Substitutions in a minibinder for a Porphyromonas HTH protein

The target is an HTH cro/C1-type domain-containing protein from Porphyromonas.

Target sequence: MENKTKTRTEEQRFQIRKSIGMFLGIDVSTPDENNVVTVTEKRLLNGWLLNQEELKVFGRTVYPERKFKIRAEVYQLDLEQITVEWIKEQMKELGIKRYDIIRQLAIDKSSLSLILSGKRGLSNTMKVAFFYYFNSYLLTELHRNQVTDEEETKK

Starting binder sequence: QEEIAEQLEEIVEQLEKLLERIREVIEDLEEELEDDGNSDEDREELRRQIRFMRKIKRHQRRKLRRLKRMLARMRQ

The two are predicted to dock like this:
């Protein structure tokens, strides 16, 4: 992909970077000494896991000039944020009941009870499972709302 | 109450700016797709990028409509 003549002023770069960060959770660095721009998915604001190809588009949006090299860093899950309290909050926000979790994550009732009471620790594997389980609900909600916006999205 | 409305107005303005930028990126990618120098692989990558950006545009436009409805409700 080549943007032979496209350039940006520093004010344009600032505004684009701000908006991309604010609404998409994507961080676009300033170039390093080798003109390398790093694009990082810092937050999953829309539930979307972006691959390297997709992330690089945002680097090119801010730095279209050919001298810049774009490097992508996909989302890095921070397991420290995933606590029992966080899980309970997500359940409340999404309207997810314990019965839903038992069936959908295939966790037996007593194990889930021990986890939510704090009597059993959360393994890293379980933290990952809860995180992407809740993320799938966000994705499902967005798809449902897509059906009602058909005239603007059919192109 | 008024502080919240002002914050919402700022968010709406920033989202409108993002949508305009996304539209410009799509136009640039579509123009590049017309370049005779593209390989079949380059052309397919451009098509994937255009589809991706249109999806982002759709999601963010929906968010903008929800925010505008919220702002209108607060202004009644």
């Amino acid at each position: 992909m080549e943007n032979k003549t496209k350039t940006r002023t520093e004010e344009q770069r600032f505004q684009i970077r701000k908006s991309i960060g604010m609404f998409l959770g994507i961080d676009v660095s300033t170039p390093d000494e080798n003109n390398v721009v790093t694009v990082t998915e810092k937050r999953l604001l829309n539930g979307w896991l972006l691959n390297q190809e997709e992330l690089k588009v945002f680097g090119r949006t801010v730095y279209p000039e050919r001298k810049f090299k774009i490097r992508a860093e996909v989302y890095q899950l921070d397991l420290e944020q995933i606590t029992v309290e966080w899980i309970k909050e997500q359940m409340k926000e999404l309207g997810i009941k314990r019965y839903d979790i038992i069936r959908q994550l295939a966790i037996d009732k007593s194990s889930l009870s021990l986890i939510l009471s704090g009597k059993r620790g959360l393994s890293n594997t379980m933290k990952v499972a809860f995180f992407y389980y809740f993320n799938s609900y966000l994705l499902t909600e967005l798809h449902r709302n897509q059906v009602t916006d058909e005239e603007e999205t059919k192109k | 109450q008024e502080e919240i409305a002002e914050q919402l107005e700022e968010i709406v303005e920033q989202l409108e700016k993002l949508l305009e930028r996304i539209r410009e990126v799509i136009e640039d990618l579509e123009e590049e797709l017309e370049d005779d120098g593209n390989s079949d692989e380059d052309r397919e990558e451009l098509r994937r990028q255009i589809r991706f950006m249109r999806k982002i545009k759709r999601h963010q436009r929906r968010k903008l409509r929800r925010l505008k409805r919220m702002l209108a409700r607060m202004r009644q």

All structures and binding effects described here are inferred by computation, not measured.

The first step, Q14I+L29I+R61E, leaves predicted binding about the same, so the starting design remains the parent. I14 keeps the glutamine's contacts with target M22 and F23 and adds S19, while position 29 stays off the interface. E61 gives up a salt bridge to target E152, which may be dispensable or offset by the other substitutions.

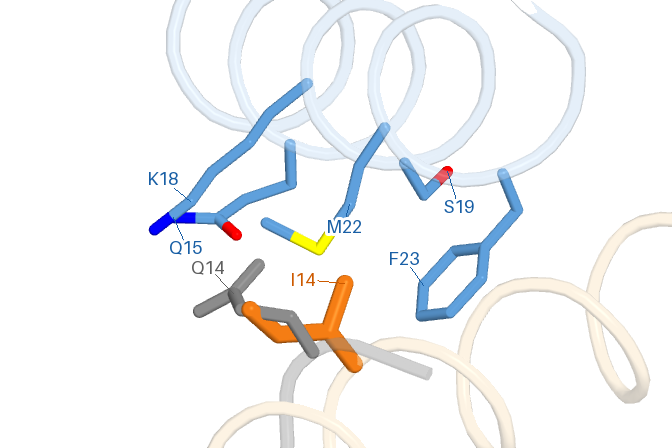
Q14I beside target S19, M22 and F23, with the old side chain gray, the new one orange and target residues blue. Throughout, dashed lines are the polar contacts of just the one model drawn; the discussion ignores those that don't recur across predictions.

L15I+V25D+H59Q gives a far poorer predicted binder, which cannot be placed reliably on the target. In the parent, L15 rests on target F23, V25 on T61, and H59 on W48 and L142. All three contacts are at stake, so no single substitution can be blamed.

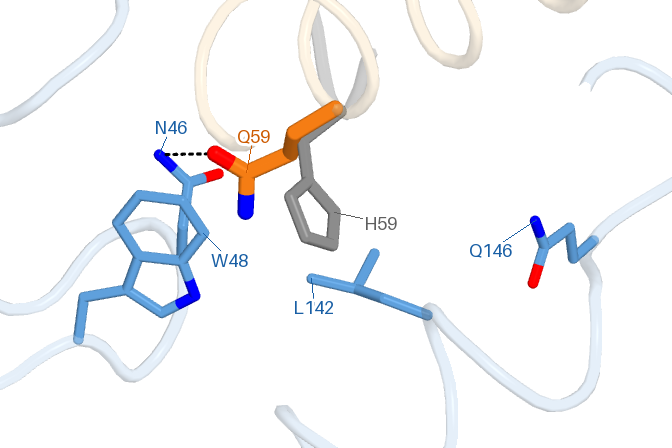
H59Q near target N46, W48, L142 and Q146.

R54Y+H59F+Q60D is computed to be unfavorable. Its placement is also uncertain. R54 had no stable contact, but H59 and Q60 lay against target W48 and L24, and an aspartate may sit badly beside that leucine.

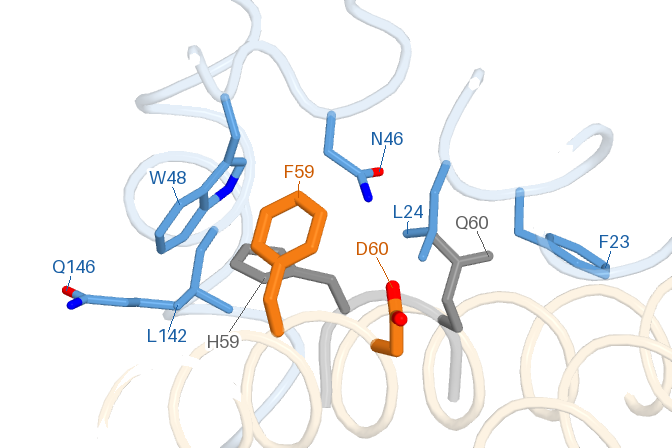
H59F and Q60D near target L24, N46 and W48.

With L46F+F52M+R62S, the design is a better predicted binder and becomes the parent. S62 trades the arginine's salt bridge with target D149 for a hydrogen bond and close contact with the same residue, which binder R66 now also touches. M52 retains target L50 and E54 but loses F58, and position 46 stays off the interface. The compact serine is a plausible, unproven source of the gain.

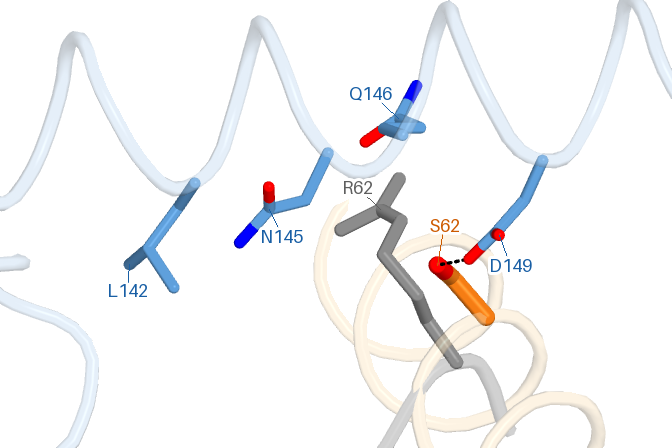
R62S near target N145, Q146 and D149.

L29Q+M53D+K55R is computed to be strongly unfavorable. No dependable complex emerges. In the parent, M53 touches target F58, K55 touches W48, and L29 has no steady partner. Burying a charge against a phenylalanine is costly, making D53 a reasonable suspect.

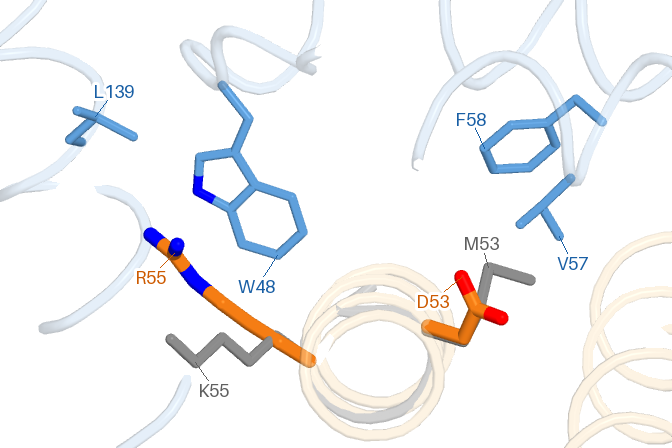
M53D and K55R near target W48, V57 and F58, with the variant laid onto the parent's pose.

Next, R21K+E32Y+I56L yields a poorer predicted binder. K21 remains near target I16 and the like-charged R8 but loses T61, and Y32 finds no partner. L56 keeps target L24 and W48 and adds F58, so a new hydrophobic contact does not guarantee improvement.

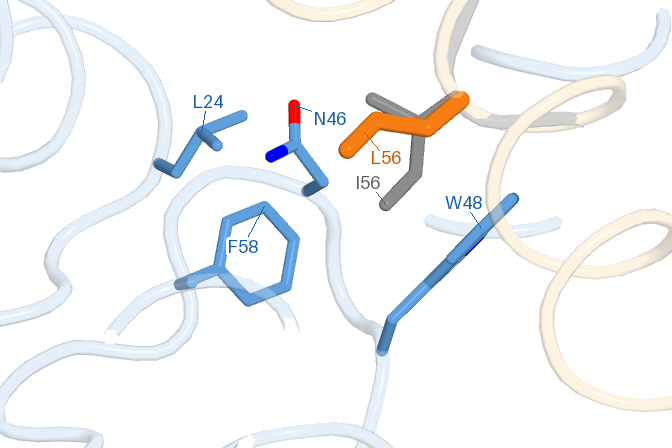
I56L among target L24, W48 and F58.

V25R+Q49D+M52F is computed to be favorable and is carried forward. The restored F52 again reaches target F58, and the long R25 touches R60 as well as T61. D49 stays against target V57 but loses a hydrogen bond to the E53 backbone, while binder E32 gains a salt bridge with target R66. Fuller coverage of this part of the target may explain the gain.

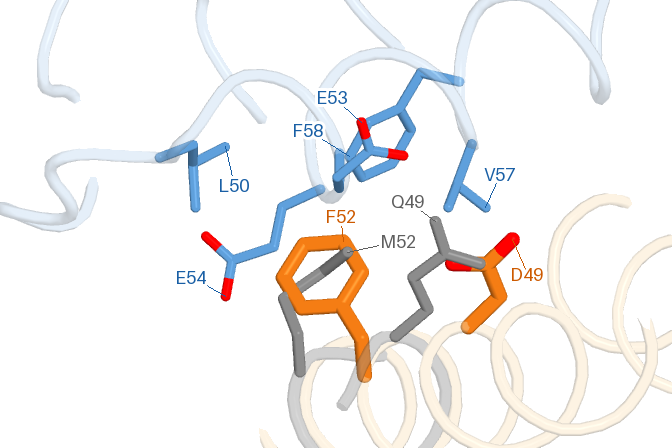
M52F and Q49D near target L50, E53, V57 and F58.

R58P+H59Q+R66Y makes a much poorer predicted binder, with no trustworthy placement. The parent's R58 pairs with target E150, H59 lies against N46 and W48, and binder R66 hydrogen-bonds to the N145 backbone. Besides disturbing these, a proline probably disrupts the binder's second helix.

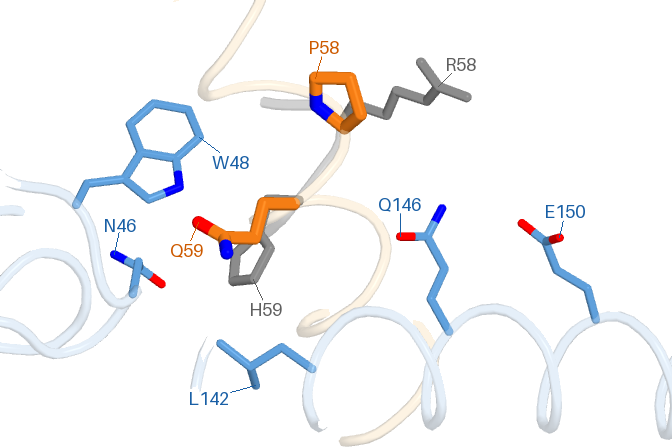
H59Q and R58P near target W48, Q146 and E150.

For L15A+K63R+R69Q, the computed effect is strongly unfavorable. R63 turns glancing contacts into hydrogen bonds with target N46 and the F23 backbone. However, A15 offers F23 much less surface than leucine does, and Q69 loses salt bridges with target D149 and E152. These losses may outweigh the new bonds.

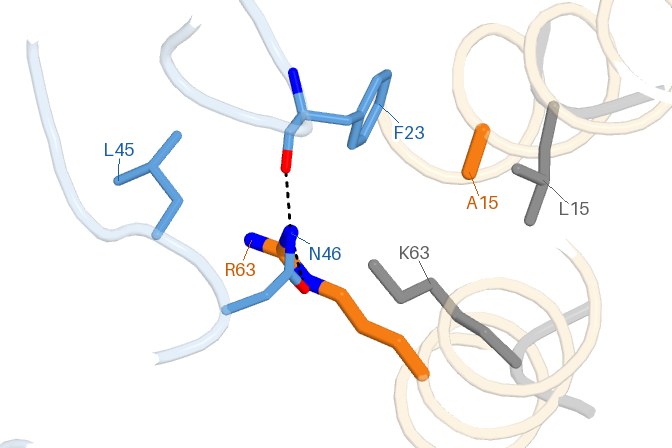
K63R and L15A near target F23, L45 and N46.

K17L alone produces a better predicted binder, the new parent. The lysine had no stable contact, whereas the leucine lies against target Q15 and I16, probably extending the hydrophobic face of the first helix. Binder R21 also gains contact with target R8 and T61, including a hydrogen bond to the T61 backbone.

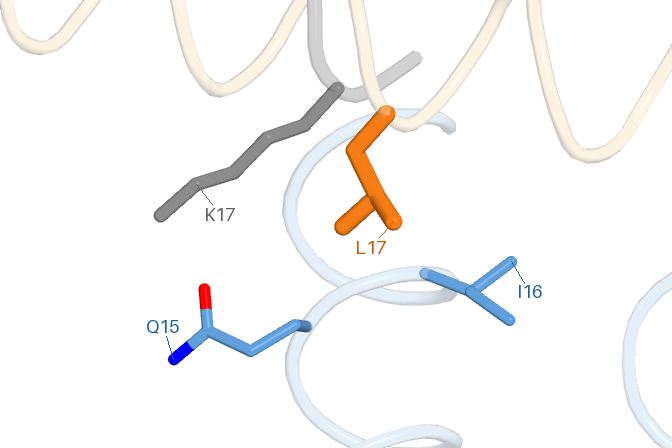
K17L beside target Q15 and I16.

L17F+R25L+S62H is a far poorer predicted binder. F17 keeps the leucine's partners, and H62 still hydrogen-bonds to target D149 while adding Q146. L25 loses target R60 and only grazes V57 and T61, and binder R21 loses its bond to T61. A loosened first helix or crowding at 62 could be responsible.

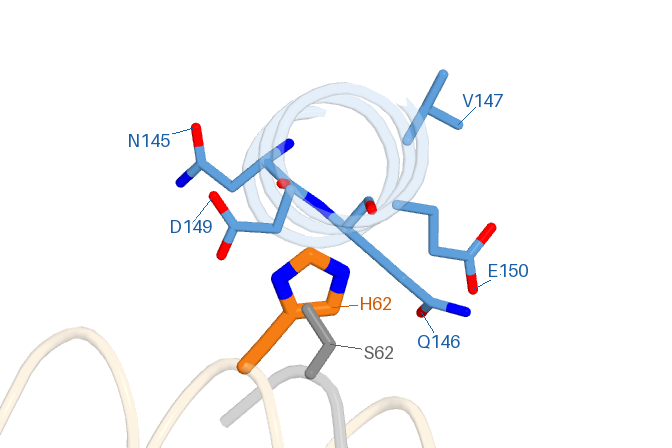
S62H near target Q146, D149 and E150.

The computed effect of H59W+S62L+R69K is strongly unfavorable. W59 adds target N46 and L142 to its W48 contact, and K69 switches its salt bridge from D149 to E152. L62 touches target Q146, but its side chain cannot hydrogen-bond. Leaving D149 without these polar partners may outweigh the larger ring's contacts.

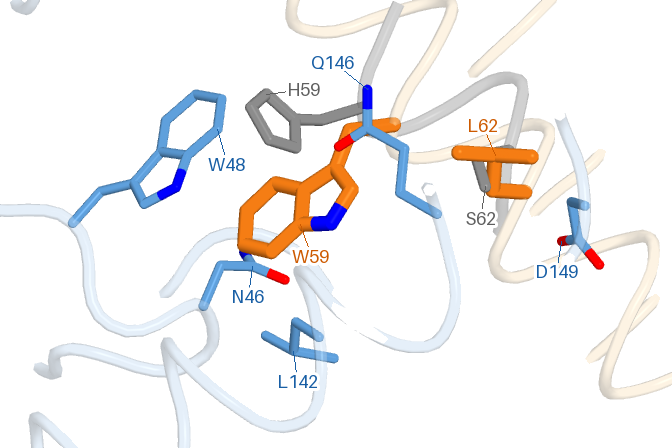
H59W and S62L near target W48, L142, Q146 and D149.

L29M is computed to be favorable and joins the parent. Neither side chain has a steady target contact, and the only change noted is that binder R21 stops touching target R8. The contacts do not clearly explain this gain.

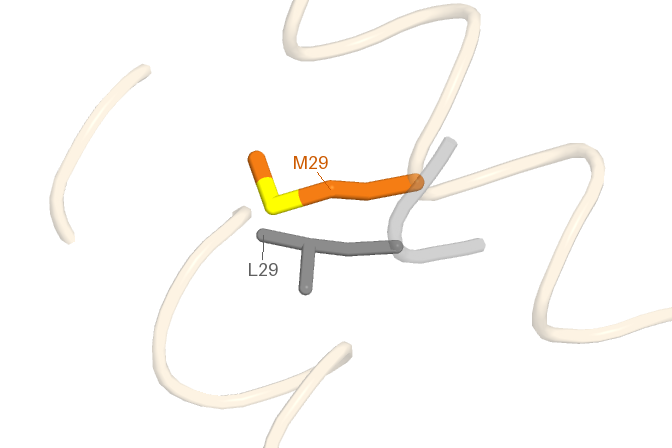
L29M, with no target residue close enough to draw.

I56F, by itself, gives a much poorer predicted binder. The phenylalanine meets the same target residues, L24, W48 and F58, but binder H59 loses N46 and Q60 loses L24. The ring is probably too bulky for this site and displaces its neighbors.

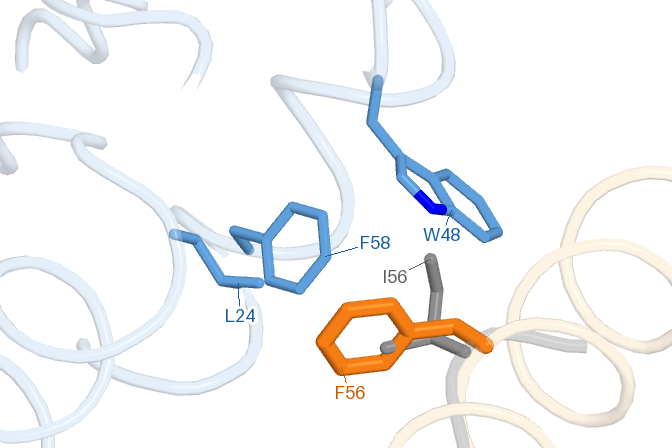
I56F among target L24, W48 and F58.

I11F is computed to be roughly neutral and is not kept. The side chain exchanges target F23 for M22, apparently an even trade, although binder E32 and R66 lose contacts elsewhere.

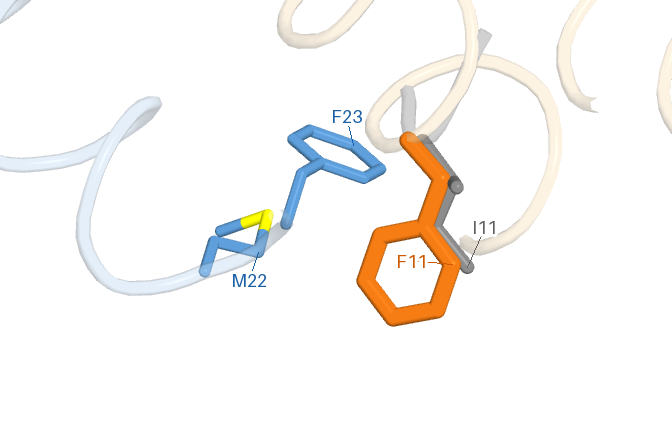
I11F beside target M22 and F23.

L15Y+E45K+M53T is computed to be strongly unfavorable. Y15 still touches target F23, and K45 removes a like-charge clash with E53 but hardly reaches it. The short T53 keeps target V57 and loses F58, while binder I56 loses L24, suggesting a less well filled hydrophobic center.

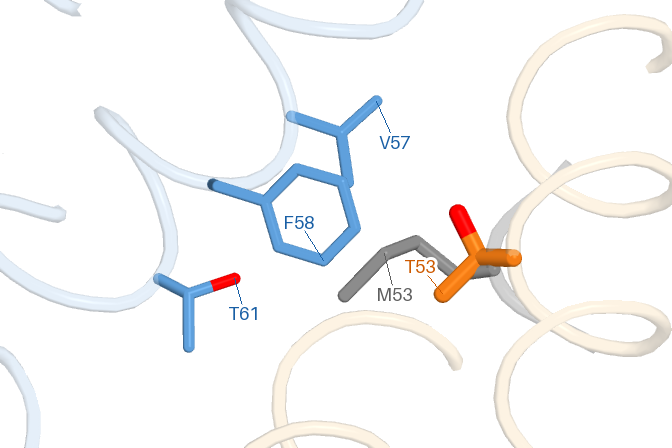
M53T near target V57, F58 and T61.

L15Y+D28M+R65K gives a poorer predicted binder. Y15 again stays on target F23, and M28 makes new contacts with K6 and P64. K65 loses the arginine's hydrogen bond to target T153, and binder R58 loses its salt bridge with E150. Either those losses or the larger, more polar residue at 15 could account for the result.

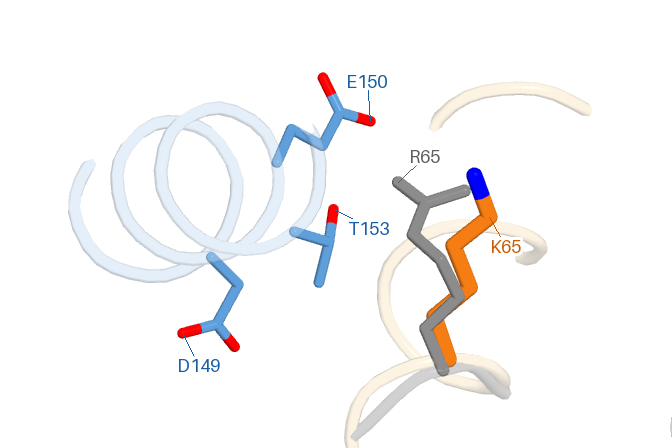
R65K near target D149, E150 and T153.

E31T+H59L+S62K is computed to be unfavorable. Position 31 stays off the interface, and L59 keeps target W48 but loses N46. K62 loses the serine's hold on target D149 and forms no salt bridge, despite its complementary charge. Binder R58, R65 and R66 also lose contacts, suggesting that this stretch of helix sits less snugly.

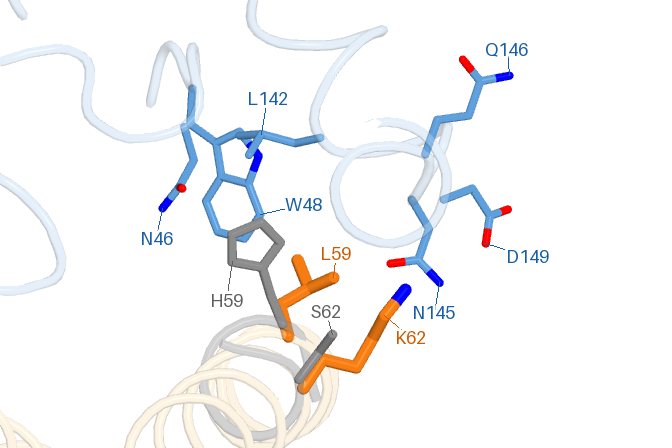
H59L and S62K near target N46, W48 and D149.

The best design overall is the parent established by L29M. It carries K17L+V25R+L29M+L46F+Q49D+R62S, with F52 back as it began, and is a far better predicted binder than the start, with a confidently modelled interface.

Final binder sequence: QEEIAEQLEEIVEQLELLLERIRERIEDMEEELEDDGNSDEDREEFRRDIRFMRKIKRHQRSKLRRLKRMLARMRQ

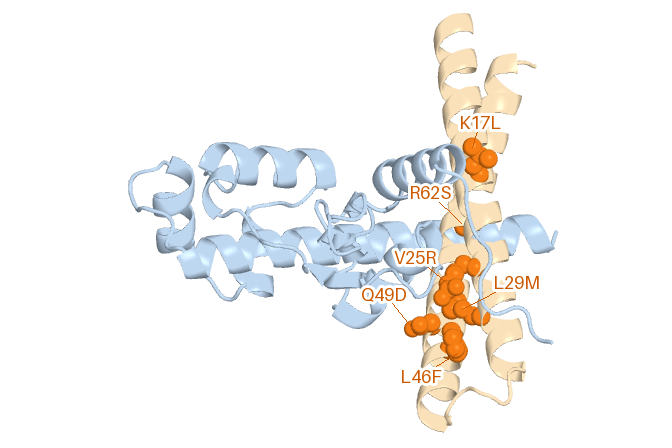
The final complex, with the target pale blue, the binder pale orange and side chains that differ from the start as orange spheres.

For this target, the predictions favor a well-fitted hydrophobic center: binder F52, M53 and I56 over target L24, W48, L50, V57 and F58. Isoleucine suits 56, where phenylalanine alone is strongly unfavorable, and designs with short polar residues at 53 fare badly. On the first helix, they favor aliphatic side chains at 11, 15 and 18 against target F23, though 11 tolerates phenylalanine. Leucine at 17 is favorable in its own right, as is methionine at 29, away from the interface. The long R25 reaches target R60 and T61.

At the polar end, the predictions favor H59 beside target N46 and W48, a small hydrogen-bonding serine at 62 for D149, and binder arginines at 58, 65, 66 and 69 facing target N145, D149, E150 and T153. They argue against replacing L15 or H59, enlarging S62, or putting proline in the helix, although each of these was tried only alongside other substitutions.